User: The target is an Immunity 22 family protein from Bacillota: MEKEGVVSLWLGNMESEDFLEDYFSIKYTDDGDSIPSPFIKDFHICMYDIDEDFIEKEFYLKRSDNLEALLTGCSYEEVVIPQMKRFASNTLEMKYNTIIMIYNYEYSGEITNKNENLYEMKYIGAVSYK
The starting binder is a nanobody, numbered sequentially along its chain: QVQLQESGGGLVQAGGSLRLSCAASGSTELIFLMGWYRQAPGKEREFVAAILDSGSTYYADSVKGRFTISRDNAKNTVYLQMNSLKPEDTAVYYCAVALFTDPSYTYWGQGTQVTVSS

Predicted starting complex, target first:
């Protein structure tokens, strides 16, 4: 749901940056209707609850299990990183090469993991950044 | 929303080549990923190769340098060119498709047998 001052975090593994770009691609039907990105479809996100300008995503060539390292450079990092470390361990259970963050949104869907051959995604949680 | 028809399997001697084809029909403009998987007797189905809507290609380590995946968008067909075939490549090969509308759901072909004799 839309929620001012909250950021939702996903971590994942992608085969490449091009895969991540395709994972966020919008497609159009022959009738001209838009189809939400595979990411939005995978997690059943309602487009009315998010603003695409508040989506941040990053792909890393090397996987890391260091949460702070993965989040370095994100918006409001001085607040977000400490909050995420308090919410989740700074050393993660596995290594990731992809982050996705949606600002002003609290994810409440039942789907927390997607494990496919060419990608995986895990919803980590939401924290306050304001 | 997608129907898949595979062809090109058969018997070949080690060192030989085969070309598999998979024609897709239905909602082909919505294809996110097309690929090939294989299953040898007594083993789990394993990834072989994939090509994304962007044109990016991916290969299992066991086939890199020997297999090439390609796509003919005009025919909505994906190809797997298999060169330098080995007996361990013997398997049923499955075409696989995922759509943008439900990217976690895989459409599978019926499979085509590839047998590589020594």
């Amino acid at each position: 749901m839309e929620k001012e001052g909250v950021v939702s975090l996903w971590l994942g593994n992608m085969e490449s940056e091009d895969f991540l770009e395709d994972y966020f691609s919008i497609k159009y039907t022959d009738d001209g209707d838009s189809i939400p990105s595979p990411f939005i479809k995978d997690f059943h996100i309602c487009m009315y609850d998010i603003d695409e300008d508040f989506i941040e995503k990053e792909f890393y060539l090397k996987r890391s299990d260091n949460l702070e390292a993965l989040l370095t450079g994100c918006s409001y990092e001085e607040v977000v990183i400490p909050q995420m470390k308090r919410f989740a361990s700074n050393t993660l259970e596995m290594k990731y090469n992809t982050i996705i963050m949606i600002y002003n949104y609290e994810y409440s869907g039942e789907i927390t993991n997607k494990n496919e051959n060419l990608y995986e995604m895990k919803y980590i949680g939401a924290v306050s950044y304001k | 929303q997608v129907q898949l028809q595979e062809s090109g399997g058969g018997l070949v001697q080690a060192g030989g080549s085969l070309r598999l084809s998979c024609a897709a029909s239905g909602s082909t403009e919505l294809i996110f990923l097309m690929g090939w998987y294989r299953q040898a007797p007594g083993k789990e189905r394993e990834f072989v190769a994939a090509i994304l809507d962007s044109g990016s290609t991916y290969y299992a380590d066991s086939v890199k340098g020997r297999f090439t995946i390609s796509r003919d968008n005009a025919k909505n067909t994906v190809y797997l060119q298999m060169n330098s075939l080995k007996p361990e490549d013997t398997a049923v090969y499955y075409c696989a498709v995922a759509l943008f509308t439900d990217p976690s759901y895989t459409y599978w072909g019926q499979g085509t047998q590839v047998t590589v004799s020594s």
Where do they meet?

Advisor: The nanobody covers target helices bearing Phe19, Asp22 and Pro38, strand residues Lys27 and Ile35, and a loop bearing Asn117 and Leu118. All structures and binding effects here are model predictions, not experimental findings.

User: Is Leu52Phe likely to make the binder stickier?

Advisor: No, likely less sticky, so the starting design remains the baseline. Leu52 in CDR2 rests against target Phe19 and Asp22. The variant cannot be placed reliably, perhaps because the ring is too bulky.

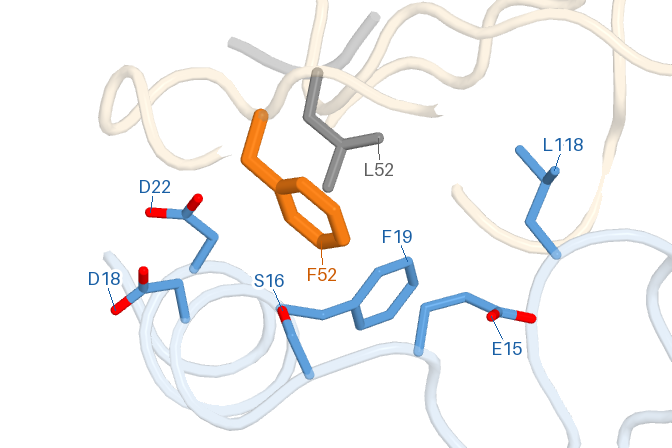
Leu52Phe near target Phe19 and Asp22, with the old side chain gray, the new orange and target residues blue. The close-ups each come from a single predicted structure, whose polar contacts are dashed; the discussion ignores those that don't recur across predictions.

User: True or false: Pro103Ile binds less tightly than the baseline.

Advisor: False; predicted binding is roughly equal, and proline stays. This CDR3 position keeps target Pro38 but trades target Lys41 and Asp42 for Tyr23 and Tyr119. Binder Ser104 loses target Lys114, so gains and losses may cancel.

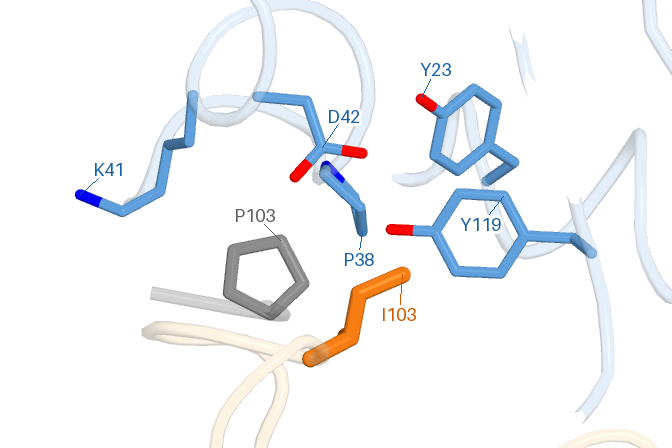
Pro103Ile among target Tyr23, Pro38, Lys41 and Tyr119.

User: With Thr106Tyr, is binding tightened or loosened?

Advisor: Greatly tightened, by the predictions, making this the baseline. Thr106 in CDR3 has no stable partner, and tyrosine only grazes target Glu116. Binder Phe47 gains target Asn117, while binder Leu33 loses target Leu118. These shifts hardly explain so large a gain.

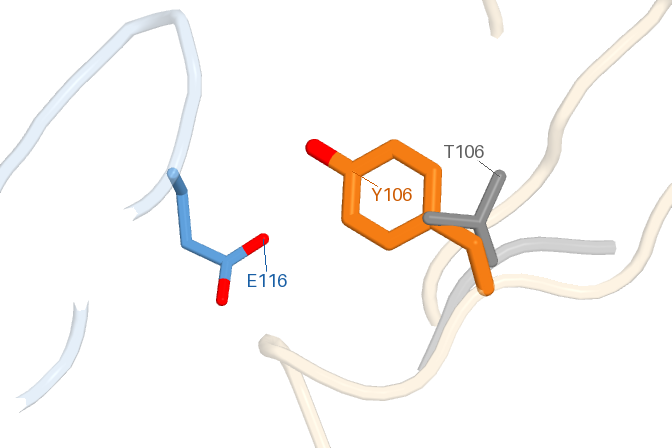
Thr106Tyr beside target Glu116.

User: Is Phe100Pro likely to make it stickier?

Advisor: No, likely far less sticky, so it is dropped. The CDR3 ring lies against target Lys27 and Pro38, whereas proline merely brushes target Ile35, Pro38 and Lys41. It probably lacks the reach and may distort the loop.

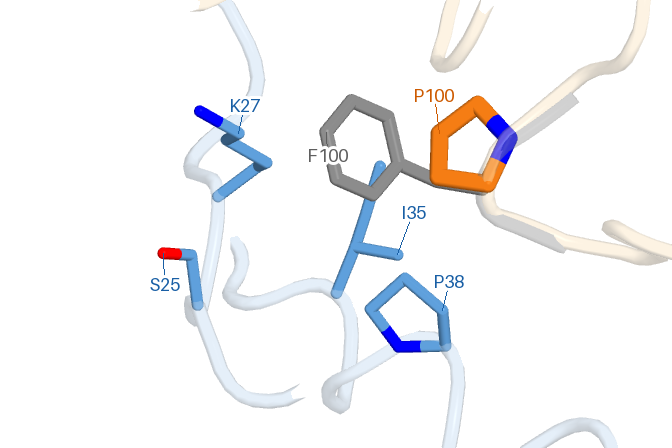
Phe100Pro near target Lys27, Ile35 and Pro38.

User: True or false: Leu30Phe/Phe100Tyr/Pro103Leu binds less tightly.

Advisor: True, as modelled, so the baseline stands. In CDR1, Phe30 adds target Lys27, Tyr28 and Thr29 to Ile35. Tyr100 keeps phenylalanine's partners, and Leu103 shifts toward target Tyr23 and Tyr119. Binder Ser104 gains a hydrogen bond to target Glu116 but loses one to Asp42, and binder Phe47 and Tyr58 lose packing. No single substitution can be blamed.

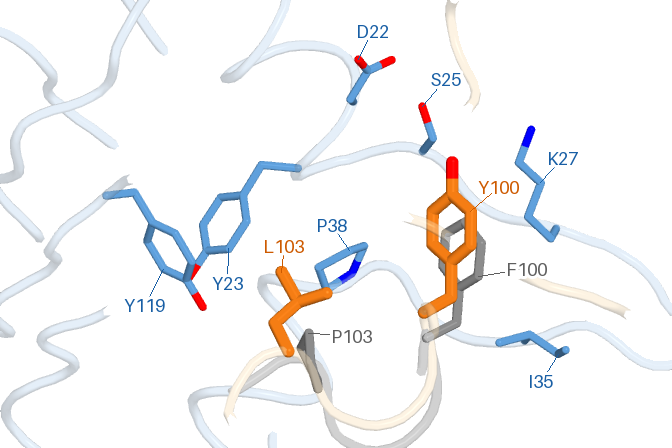
Phe100Tyr and Pro103Leu near target Tyr23, Lys27, Pro38 and Tyr119.

User: Does Phe32Trp/Phe100Tyr/Tyr105Asn tighten or loosen binding?

Advisor: It is predicted to tighten it, and all three carry forward. In CDR1, Phe32 touches target Asp22 and Pro38; tryptophan reaches target Phe19, Tyr23, Pro38 and Tyr119, a hydrophobic patch suited to a broad ring. Tyr100 retains its partners, and binder position 105 has no lasting contact either way. Tryptophan is a plausible contributor, but its effect is not isolated.

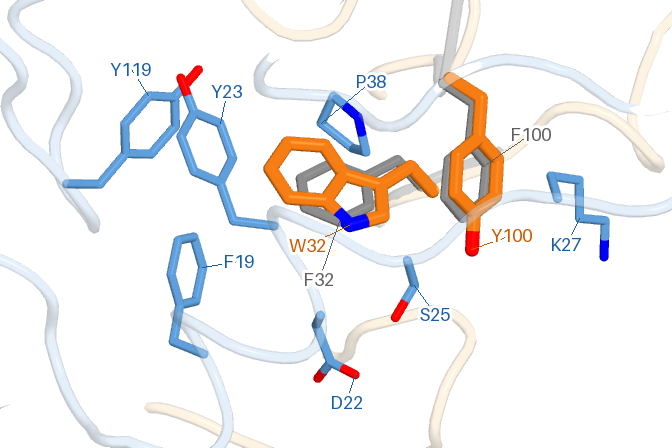
Phe32Trp and Phe100Tyr with target Phe19, Tyr23, Lys27, Pro38 and Tyr119.

User: Is Asp53Asn/Pro103Met/Tyr106Phe likely to be stickier?

Advisor: No, likely far less sticky, and it is set aside. It removes the CDR2 charge that pairs with target Lys27, the proline against target Pro38 and Lys41, and the hydroxyl of binder Tyr106. With no dependable bound structure, the cause stays open.

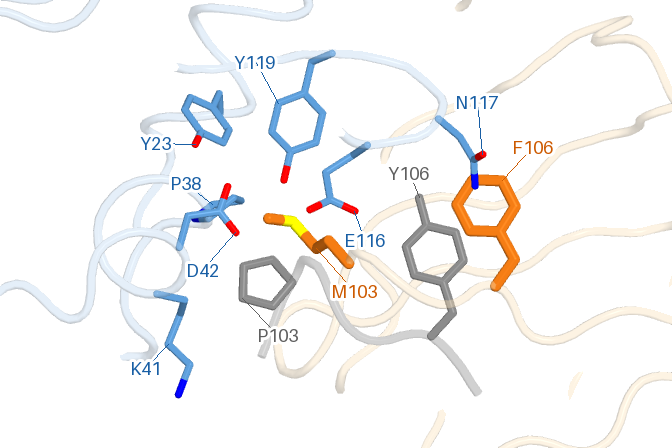
Pro103Met and Tyr106Phe near target Pro38, Lys41 and Glu116.

User: True or false: Ser54Lys/Tyr58Leu/Ser104Arg binds less tightly.

Advisor: True, predicted binding is much weaker, so none is kept. Lys54 in CDR2 still hydrogen-bonds to target Asp22, now through backbone. Arg104 forms a salt bridge with target Asp42 but gives up Lys114. Leu58, also in CDR2, loses tyrosine's hydrogen bonds to target Ser16 and the Phe19 backbone, plus packing on Leu118. Adding positive charge near acidic residues apparently cannot compensate.

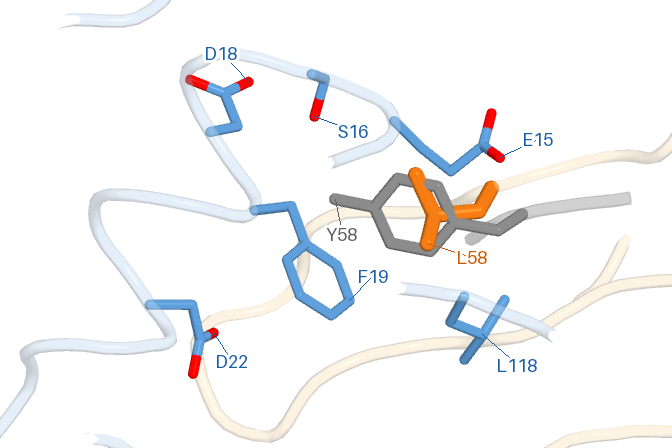
Tyr58Leu near target Glu15, Ser16, Phe19 and Leu118.

User: With Tyr100Met, is binding tightened or loosened?

Advisor: Sharply loosened in the prediction, so tyrosine stays. Methionine still meets target Lys27 and Pro38 and adds Ile35, so the contacts alone don't explain it. A flat, rigid ring may fit better than a flexible chain.

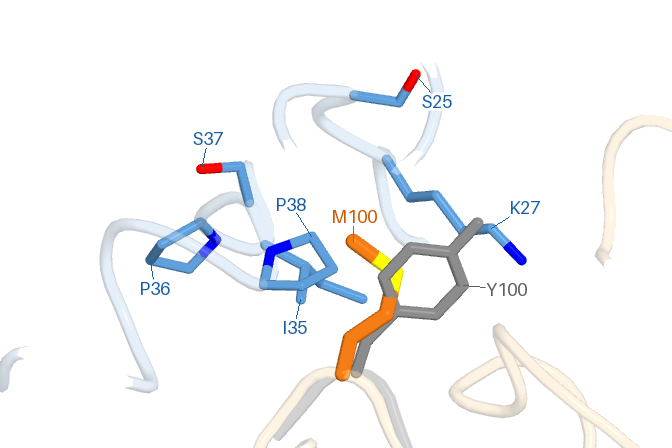
Tyr100Met near target Lys27, Ile35 and Pro38.

User: Is Glu29Asp/Leu52Pro/Ser56Asn likely to be stickier?

Advisor: No, likely less sticky, and the baseline holds. Binder Glu29 in CDR1 sits near the like-charged target Asp30, while aspartate just skims target Lys27. Pro52 loses target Phe19. Asn56 in CDR2 gains a hydrogen bond to target Asp22. Their separate effects cannot be read from this design.

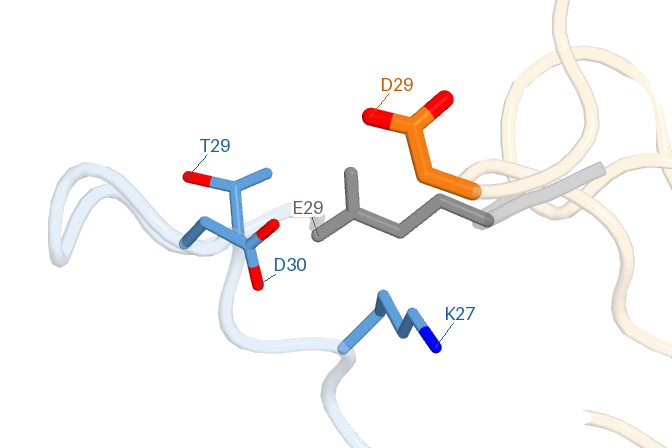
Glu29Asp near target Lys27, Thr29 and Asp30.

User: True or false: Ser56Asn alone binds less tightly.

Advisor: False; it is expected to bind more tightly and becomes the baseline. Serine hardly reaches target Asp18 and Asp22, while the longer asparagine hydrogen-bonds to Asp22. An amide donor suits that carboxylate, which probably explains the gain.

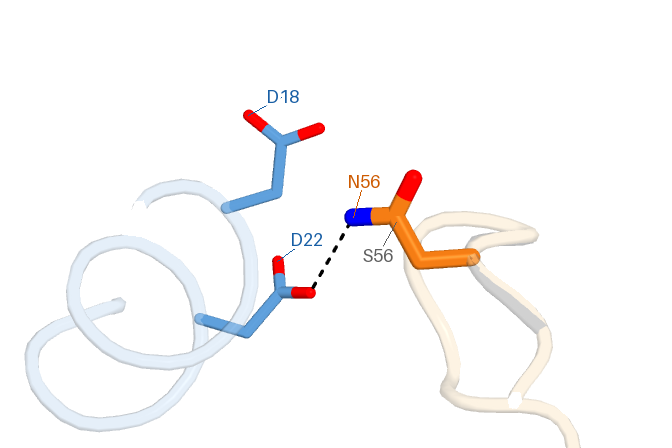
Ser56Asn beside target Asp18 and Asp22.

User: Does Leu52Tyr/Asn56Phe/Thr101Ile tighten or loosen binding?

Advisor: It loosens predicted binding greatly and is discarded. The original residues supply packing on target Phe19, the hydrogen bond to target Asp22 and, from CDR3, contact with target Ile35. The variant's placement is uncertain. Crowding at binder position 52 would echo Leu52Phe, though any of the three could contribute.

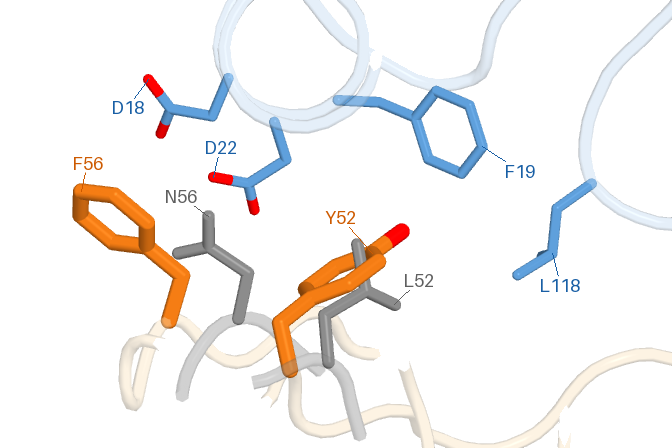
Leu52Tyr and Asn56Phe near target Asp18, Phe19 and Asp22.

User: Is Leu52Pro alone likely to be stickier?

Advisor: No, likely less sticky, so leucine stays. Proline keeps target Asp22 but loses Phe19. With the aromatic variants also faring worse, this spot seems to need leucine's intermediate size and shape.

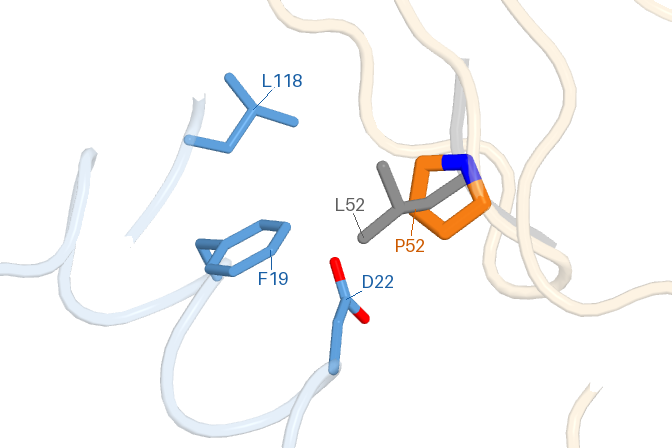
Leu52Pro near target Phe19, Asp22 and Leu118.

User: True or false: Tyr100Asp binds less tightly.

Advisor: True, far less tightly by the predictions, and it is not kept. Aspartate makes a salt bridge with target Lys27 but leaves Pro38. Binder Tyr58 also loses its bond to target Ser16, and binder Thr101 loses target Ile35. A charge pair seems a poor replacement for ring packing here.

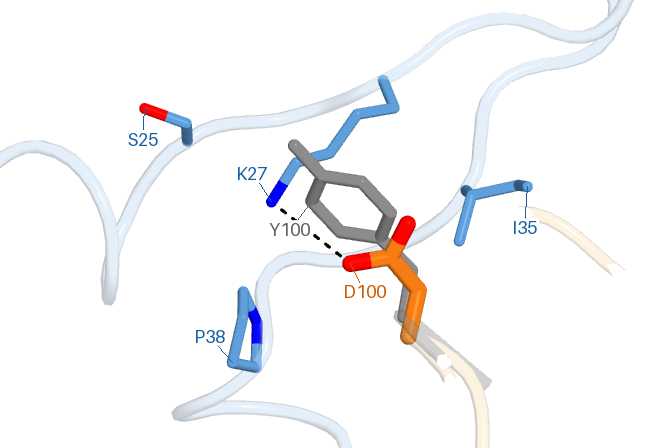
Tyr100Asp near target Lys27 and Pro38.

User: With Glu29Gln/Leu30Met/Tyr58Leu, is binding tightened or loosened?

Advisor: Loosened, as computed, leaving the baseline unchanged. Gln29 removes the like-charge pairing with target Asp30 but loses target Thr29, and Met30 keeps target Ile35. Leu58 again forfeits tyrosine's hydrogen bonds, and binder framework residues Tyr37 and Phe47 again release target Asn117. That recurrence points to Tyr58Leu without isolating it.

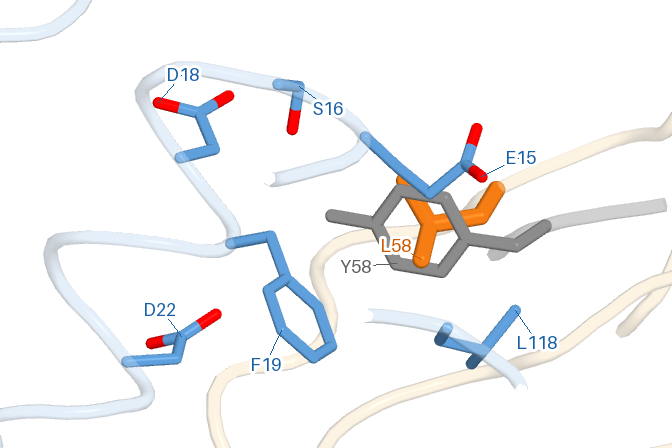
Tyr58Leu beside target Glu15, Ser16, Phe19 and Leu118.

User: Is Pro103Ala likely to be stickier?

Advisor: No, likely less sticky, so proline remains. Alanine holds target Pro38 but loses Lys41, and binder Thr101 leaves target Ile35, although binder Trp32 gains a hydrogen bond to the target Asp22 backbone. Since isoleucine is tolerated on an earlier baseline, alanine may simply be too small.

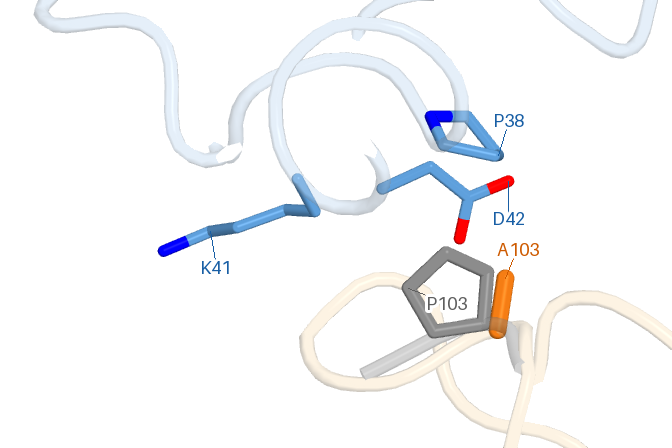
Pro103Ala near target Pro38, Lys41 and Asp42.

User: Which design is best overall?

Advisor: Phe32Trp/Ser56Asn/Phe100Tyr/Tyr105Asn/Thr106Tyr has a confidently modelled interface and is predicted to bind far better than the start: QVQLQESGGGLVQAGGSLRLSCAASGSTELIWLMGWYRQAPGKEREFVAAILDSGNTYYADSVKGRFTISRDNAKNTVYLQMNSLKPEDTAVYYCAVALYTDPSNYYWGQGTQVTVSS

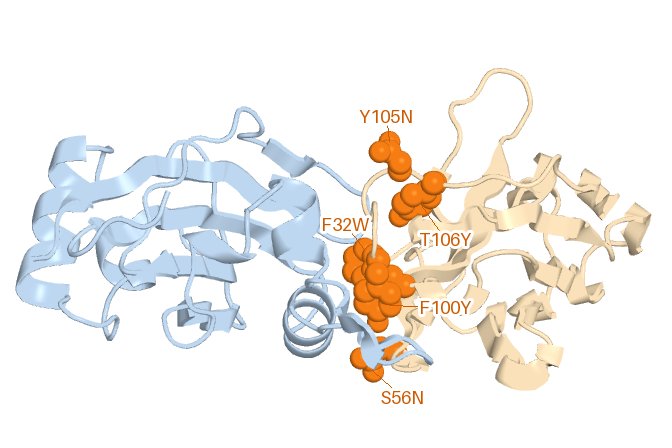
The final complex, with the target pale blue, the binder pale orange and the changed side chains as orange spheres.

User: What does this target want from a binder?

Advisor: The predictions favor an aromatic ring at binder position 100 against target Lys27 and Pro38, leucine at 52 on target Phe19, and asparagine at 56 bonding to target Asp22. Tyrosine at 106 is strongly favored, for unclear reasons, and proline or isoleucine suits 103.

Support is less direct for binder Trp32 on the hydrophobic patch, Tyr58 bonding to target Ser16 and Phe19, Asp53 pairing with target Lys27, and serines at 54 and 104 bonding to target Asp22 and Asp42.

The predictions argue against aromatics or proline at 52, alanine at 103, and giving up the ring at 100, even for a salt bridge.